Substitutions in a nanobody against a heavy-metal-associated domain protein

The starting design was a 123-residue nanobody (VHH) with no reliably predicted position on its target, a heavy-metal-associated domain-containing protein from Sulfobacillus thermosulfidooxidans. All structures and binding effects here were computed, and none was measured in a lab.

Target sequence: MVKVQTFTVVGDEKLHCASCEARVGKALRRIPGVHSVIADHQTQKIEVTFSLNETAEEVIQDRLEALGYQVKVEVSS

Starting design: QVQLVETGGGLVQAGGSLRLSCAASGSIYLIYAMGWFRQAPGKEREFVATINRRDGSTYYADSVKGRFTISRDNGKNMVYLQMHSLKPEDTAIYYCAADVLISEDLADFEYYWGQGTQVTVSS

Folding the sequences together gives this model.
């Protein structure tokens, strides 16, 4: 089952350029089951498409925190 | 270049307990998170638990919350899954997984899986 989850960067360390977007994308796409990553330094949102049987949003959040980003999980509406 | 080896699986009666261990070795700069997944015959692999290095935060699947406890020994690159109140529904191959930083470049994370260890819970 594929899920799309958006994370918002909320801590002191923000995405500030396309290089930050690319680095986040590279790091997250290495997680098995992550299919796409769209990071946007304008909105501070990171949208991740992944397979629930291969990973979990908590694994993705842990990777983002390892890169130095504090994130809030967006509630689907 | 990173190897994860699970141990501690076996056969146990319902209501029983088991402790799984996973050892990580190889070309490791830092292990940032370790966790457990499981796969029952004919079913998709599912998340069980994870623990991160930064603050030791743990996360559990709802199906195991209150019964399973994940912990780690950073000095030995080890993670453990203590399982209590086991049910036949917990029968699966349990896979260790690790989120490993392989170099100083913070974008050089790799995710590794073990071969799995069988846990069988009889009624």
């Amino acid at each position: 089952m594929v899920k799309v989850q958006t994370f918002t960067v909320v801590g002191d360390e923000k995405l500030h350029c396309a290089s930050c977007e690319a680095r986040v994308g590279k790091a997250l796409r290495r997680i098995p089951g992550v299919h796409s990553v769209i990071a946007d330094h304008q909105t501070q949102k990171i949208e991740v498409t992944f397979s629930l049987n291969e990973t979990a949003e908590e694994v993705i959040q842990d990777r983002l925190e390892a890169l130095g980003y504090q994130v809030k999980v967006e509630v689907s509406s | 270049q990173v190897q994860l080896v699970e141990t501690g699986g076996g056969l146990v009666q319902a209501g029983g307990s088991l402790r799984l261990s996973c050892a990580a070795s190889g070309s490791i700069y830092l292990i940032y998170a370790m966790g457990w997944f499981r796969q029952a015959p004919g079913k998709e692999r599912e998340f069980v638990a994870t623990i991160n290095r930064r603050d030791g935060s743990t996360y559990y699947a709802d199906s195991v919350k209150g019964r399973f406890t994940i912990s780690r020994d950073n000095g030995k690159n080890m993670v453990y899954l203590q399982m209590h109140s086991l049910k036949p529904e917990d029968t699966a191959i349990y896979y260790c997984a690790a989120d490993v930083l392989i170099s100083e470049d913070l974008a050089d994370f790799e995710y590794y899986w073990g071969q799995g260890t069988q846990v069988t819970v009889s009624s």

Numbering runs sequentially along each chain, without an antibody scheme. Each design was made from the template, meaning the best design up to that point, and all substitutions were in the binder.

1. Y59H in CDR2 and Y111A in CDR3 replaced two tyrosines that had no assignable contacts. When they were introduced into the template, predicted binding declined. The binder's position stayed uncertain, so contacts could not explain the loss.

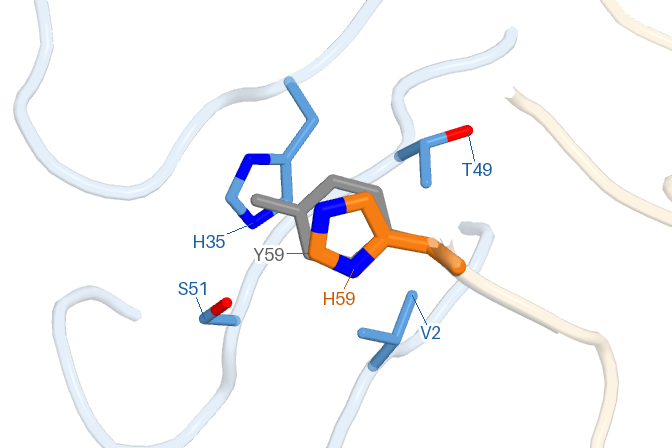
Y59H near target V2, H35, T49 and S51, with the old binder laid onto the new pose (old side chain gray, new one orange, target residues blue). These views use one predicted model apiece and draw its polar contacts as dashes; a bond that most other predictions lack is treated as absent in the text.

2. D108N removed a negative charge from CDR3, and Y111W enlarged a nearby ring. Neither old residue had known partners. Following these substitutions, the binder was expected to bind less tightly than the template. Again no dependable pose emerged, and the two effects could not be separated.

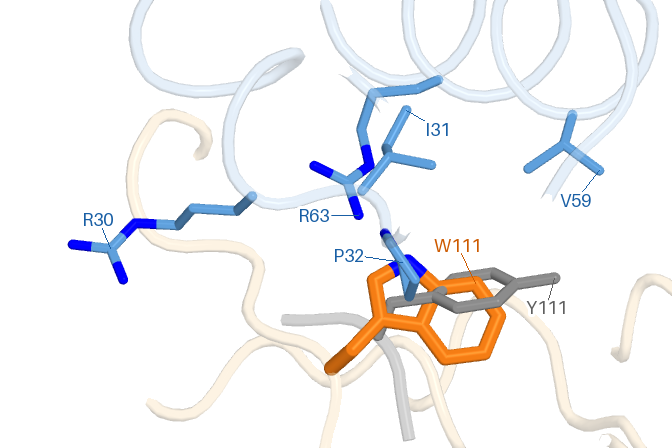
Y111W with target R30, I31, P32, V59 and R63.

3. T50Q in CDR2 came with A107G in CDR3, both at positions without established contacts. This form was predicted to perform better and became the template. It had a well-defined pose, with Q50 against target V59 and G107 grazing target R23, K26, A27 and L67, all in helices. Glutamine's longer reach may have helped, as may the closer approach glycine allows, but neither was tested alone.

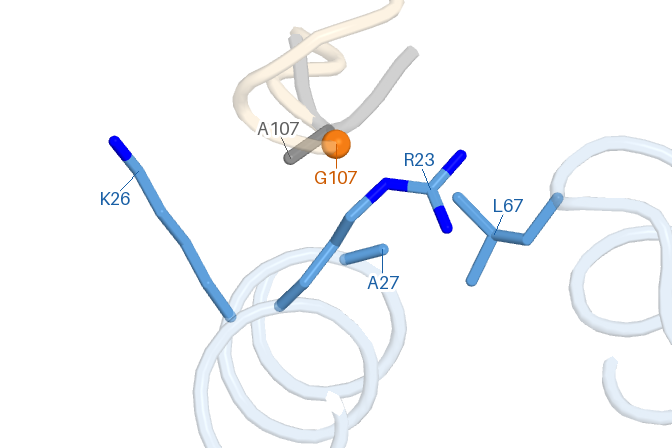
A107G with target R23, K26, A27 and L67.

4. Y111I replaced the CDR3 ring that rested on P32, in a target loop. The computed result was much weaker binding, and the defined pose was lost. Aromatic faces stack well on proline, and a branched isoleucine probably could not supply that flat surface.

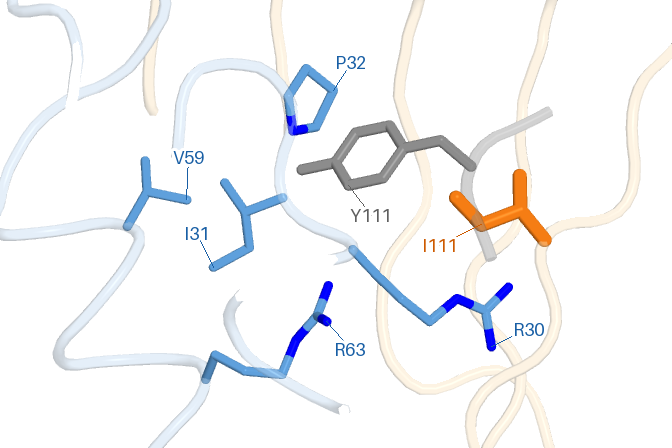
Y111I with target R30, I31, P32, V59 and R63.

5. This design combined Y32W, Y59H and Y111M. In CDR1, Y32 had touched target A66 and hydrogen-bonded to the backbone of target D62. Binder Y59 had lain against target E58 and D62, hydrogen-bonding to the latter, while Y111 had covered target P32. The prediction was reduced binding. With no clear pose and three contacting tyrosines changed together, the cause remained open.

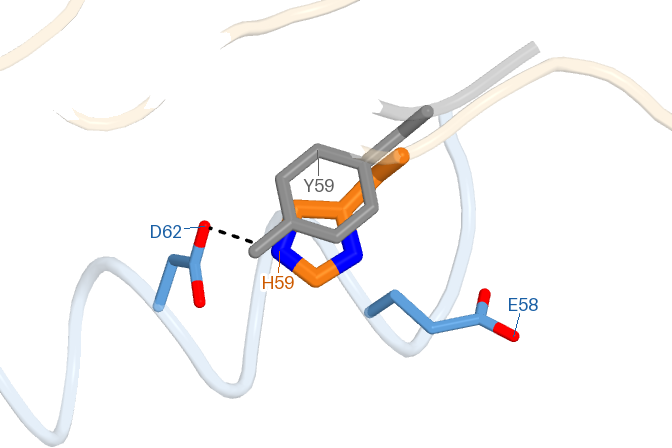
Y59H with target E58 and D62.

6. L106T put a smaller, polar residue in CDR3, where leucine had only brushed target R23 and K26. With it in place, predicted binding held about steady, and the template was kept. Threonine made the same glancing contacts, and binder F109 gained contact with target R30. The leucine's bulk apparently contributed little directly.

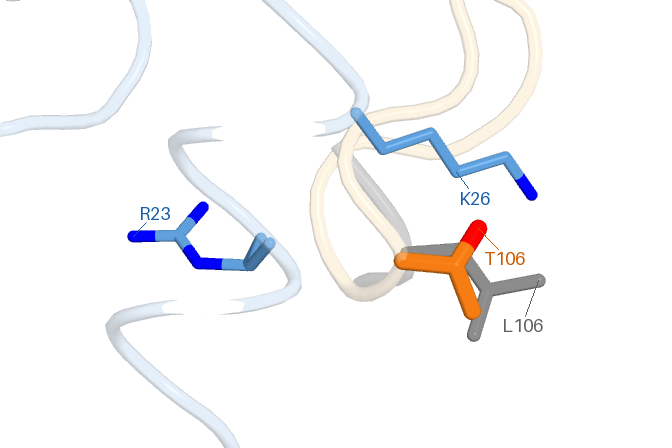
L106T with target R23 and K26.

7. Y59F removed the hydroxyl from the CDR2 tyrosine that lay against target E58 and D62 and hydrogen-bonded to D62. After this substitution, the binder was predicted to bind more tightly, and it became the template. F59 lost the hydrogen bond but kept both neighbours and added target V59, while binder F109 gained contact with target R30. An exposed hydrogen bond competes with water, so better nonpolar packing may have outweighed it.

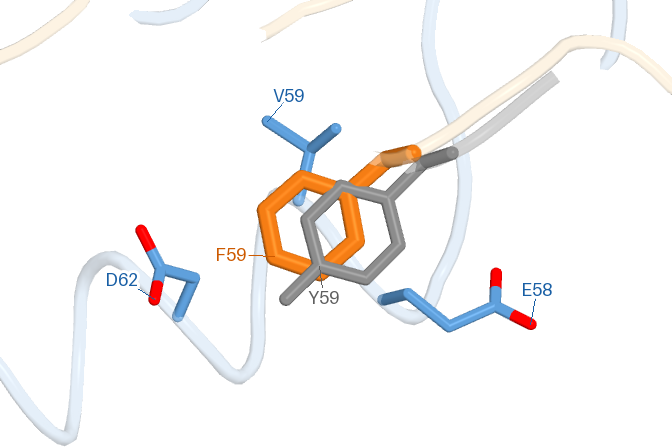
Y59F with target E58, V59 and D62.

8. N52R in CDR2 was paired with D105A in CDR3. N52 had hydrogen-bonded to target D62, and D105 had just reached target R23. In the model, this form performed about on a par with the template and was not carried forward. R52 formed salt bridges with target D62 and E65, and the A105 backbone hydrogen-bonded to R23. Losing an acid near that arginine may have offset a gain, or the new bonds may have been worth little.

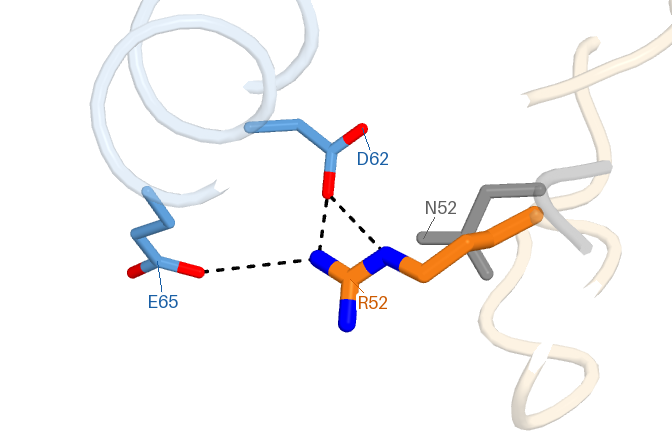
N52R with target D62 and E65.

9. Y32R and D99K put positive charges into CDR1 and CDR3. Y32 had hydrogen-bonded to target D62 and touched A66, while D99 had formed a salt bridge with target R63. Computed binding was far weaker, and the binder could no longer be placed reliably. Repulsion between K99 and R63 was a plausible cause, though losing the ring could also have mattered.

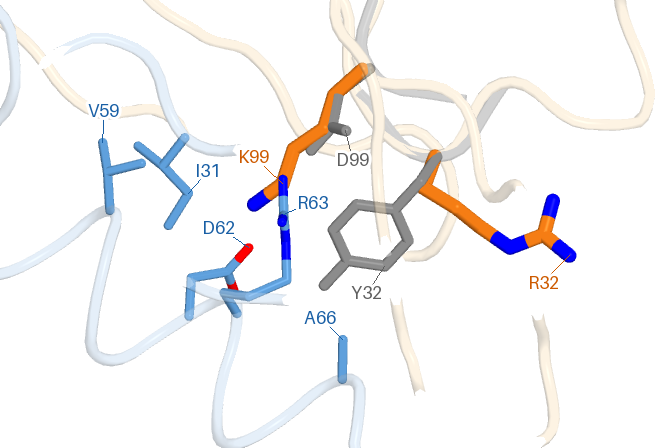
Y32R and D99K laid onto the earlier design's pose, with target I31, V59, D62, R63 and A66.

10. Q50T restored the original threonine, and F109Y added a hydroxyl in CDR3. Q50 had touched target V59. F109 had nestled among target A27, R30 and R63, with a backbone hydrogen bond to R30. The predicted effect was sharply reduced binding, without a settled pose. The hydroxyl may have fitted poorly in that space, or threonine may have fallen short of V59.

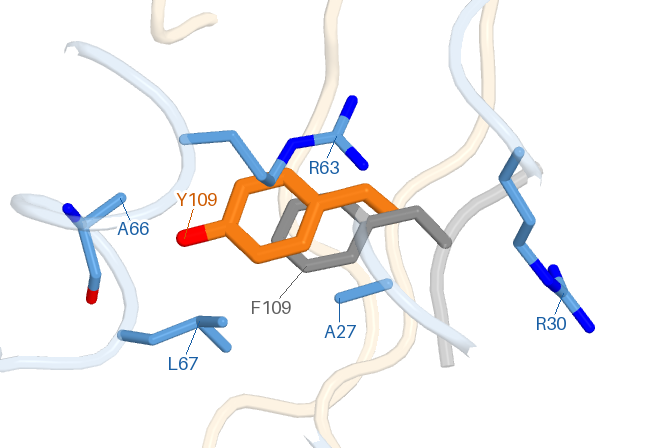
F109Y with target A27, R30, R63, A66 and L67.

11. D108K and F109I changed adjacent CDR3 residues. D108 had formed salt bridges with target K26 and R30, and F109 had sat among target A27, R30 and R63. When both went into the template, predicted binding declined steeply and the pose became uncertain. A lysine facing two basic residues and the loss of a ring between arginines were both likely liabilities.

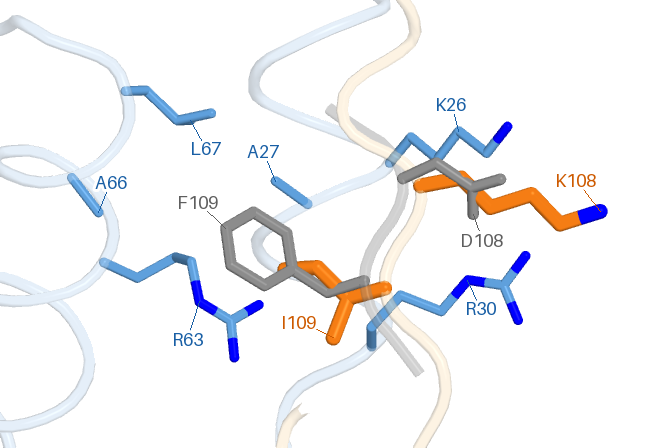
F109I and D108K laid onto the earlier design's pose, with target K26, A27, R30 and R63 among the residues drawn.

12. A33S, N52R and E104L changed one residue in each CDR. A33 had no consistent contact, N52 had hydrogen-bonded to target D62, and the E104 backbone had bonded to target R23. Following these substitutions, the binder was expected to bind more tightly, and all three entered the template. S33 made no lasting contact, R52 formed salt bridges with target D62 and E65, and L104 kept the backbone bond while reaching target L67. Elsewhere, binder R45 met target E54, and the D105 backbone bonded to R23. The binder lost Y32's bond to D62, F59's contact with target V59 and a like-charge approach of E44 to E54. Since the earlier design containing N52R had been neutral, the leucine contact was an attractive explanation, but it was never isolated.

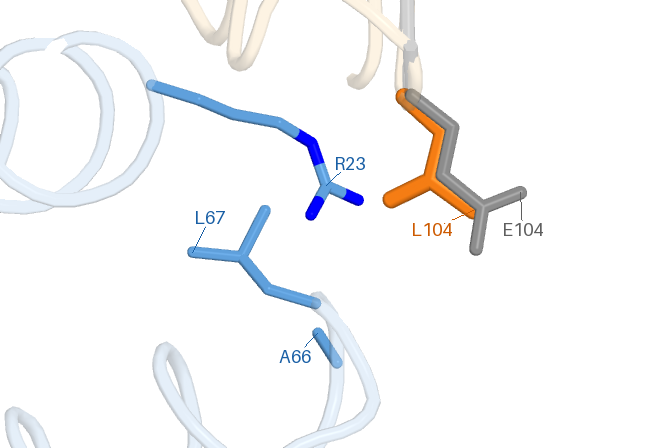
E104L with target R23, A66 and L67.

13. L104Y and Y111E replaced the CDR3 residues that lay against target L67 and P32, respectively. This form was predicted to perform far worse than the template and had no trustworthy pose. Glutamate probably made a poor partner for proline, consistent with the earlier loss from Y111I, and tyrosine may have been too bulky beside L67.

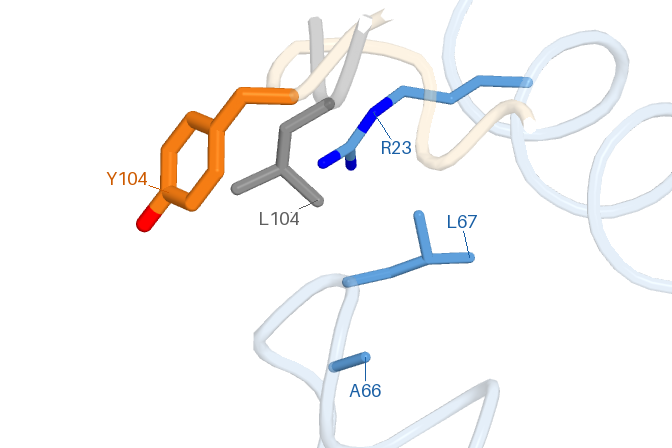
L104Y laid onto the earlier design's pose, with target R23, A66 and L67.

14. L104V and F109M kept both CDR3 positions hydrophobic. L104 had touched target L67 and F109 had touched target A27 and R63, with backbone bonds to R23 and R30, respectively. The calculation gave much weaker binding and no clear placement. Shape apparently mattered at one or both sites, since valine is shorter than leucine and methionine lacks a rigid ring.

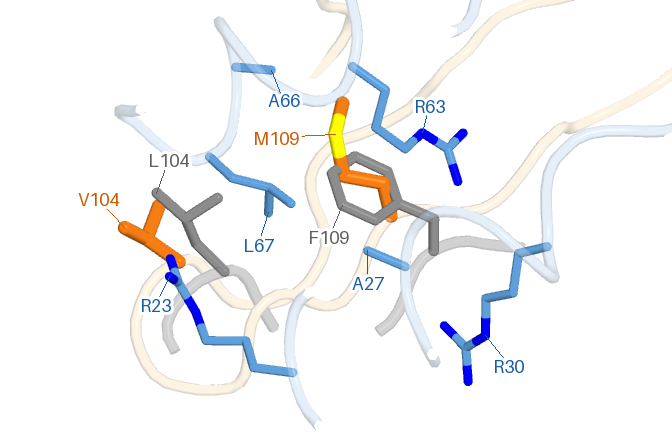
F109M and L104V with target R23, A27, R30, R63, A66 and L67.

15. D99K, this time alone, reversed the charge of the CDR3 residue paired with target R63. The prediction was greatly reduced binding, and the pose was lost. This substitution was therefore damaging even without Y32R, most likely because it turned a salt bridge into a repulsion.

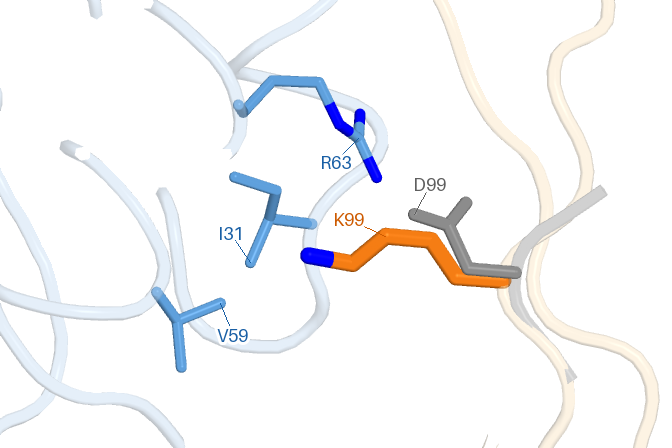
D99K laid onto the earlier design's pose, with target I31, V59 and R63.

16. S103D and L106I altered CDR3, where S103 had no persistent contact and L106 had skimmed target R23 and K26. When they were introduced, predicted binding improved, and this design became the template. Neither position changed its contacts, but binder framework residue F37 gained contact with target E54, while D108 lost its salt bridge to target K26. Extra negative charge in the loop facing the basic helix might have helped, though the contacts gave no clear explanation.

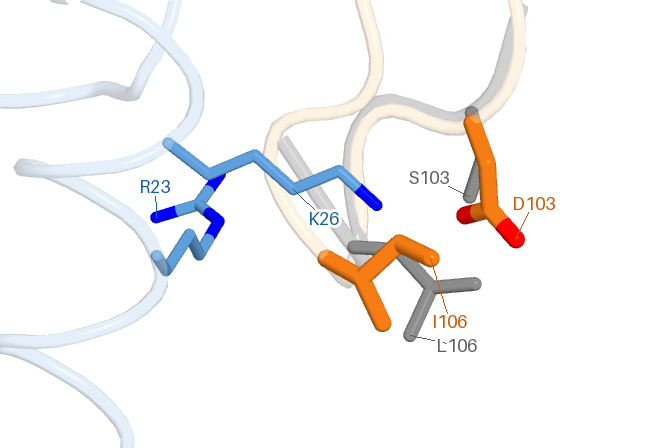
L106I and S103D with target R23 and K26.

17. S57T added a methyl group to a CDR2 residue with no regular target contact. Following it, the binder was predicted to bind more tightly than the template, and the substitution was kept. T57 also made no stable contact. Binder framework residue F47 gained contact with target A56, and R52 lost its salt bridge to target E65. The benefit was presumably indirect, perhaps through a small shift in CDR2.

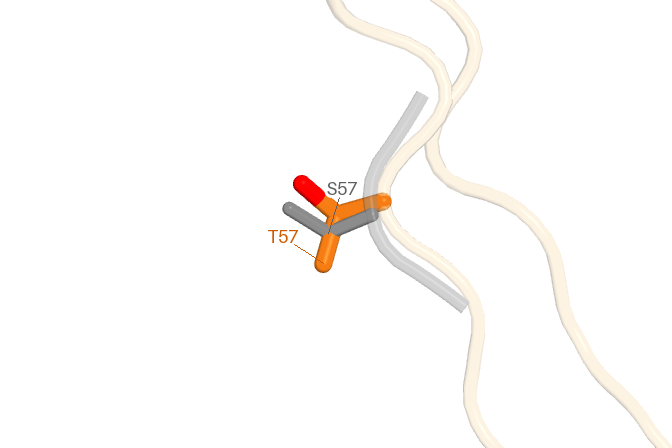
S57T, with no target residue close enough to be drawn.

Design 17 was the best overall, with a confidently modelled interface and far better predicted binding than the start. It carried A33S, T50Q, N52R, S57T, Y59F, S103D, E104L, L106I and A107G.

Final design: QVQLVETGGGLVQAGGSLRLSCAASGSIYLIYSMGWFRQAPGKEREFVAQIRRRDGTTFYADSVKGRFTISRDNGKNMVYLQMHSLKPEDTAIYYCAADVLIDLDIGDFEYYWGQGTQVTVSS

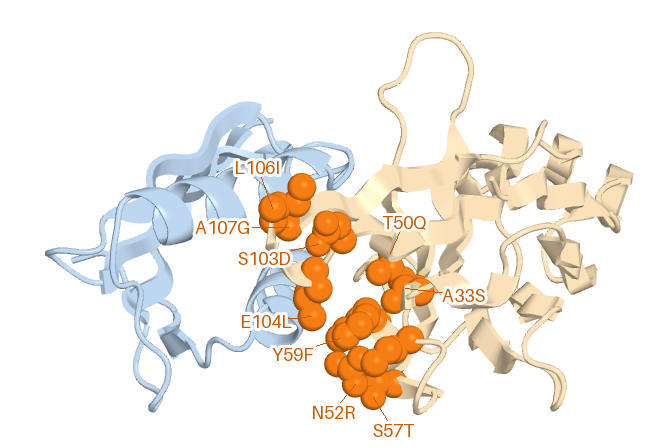
The final complex, with the target pale blue, the binder pale orange and side chains that differ from the start as orange spheres.

The predictions favored a binder that matched the target's charged helices and covered the nonpolar spots around them. The clearest evidence supported an acid at binder position 99 facing target R63, tyrosine at 111 over target P32, and phenylalanine at 59 against target E58, V59 and D62.

Combined substitutions suggested, less directly, phenylalanine at 109 against target A27 and R63, leucine at 104 against L67, glutamine at 50 against V59, glycine at 107 beside A27, and an acid at 108 facing R30. In the final model, binder R52 paired with target D62, and Y32 touched target A66. The binder's unchanged framework also took part, with F37, R45, F47 and W113 meeting the target loops around P32 and E54.

The predictions disfavored lysine opposite the target's basic residues and loss of the ring at 111. Every design that replaced F109 or L104 also fared much worse, even when the replacements were conservative. Positions with little direct contact, such as 57, 103 and 106, left more room for change.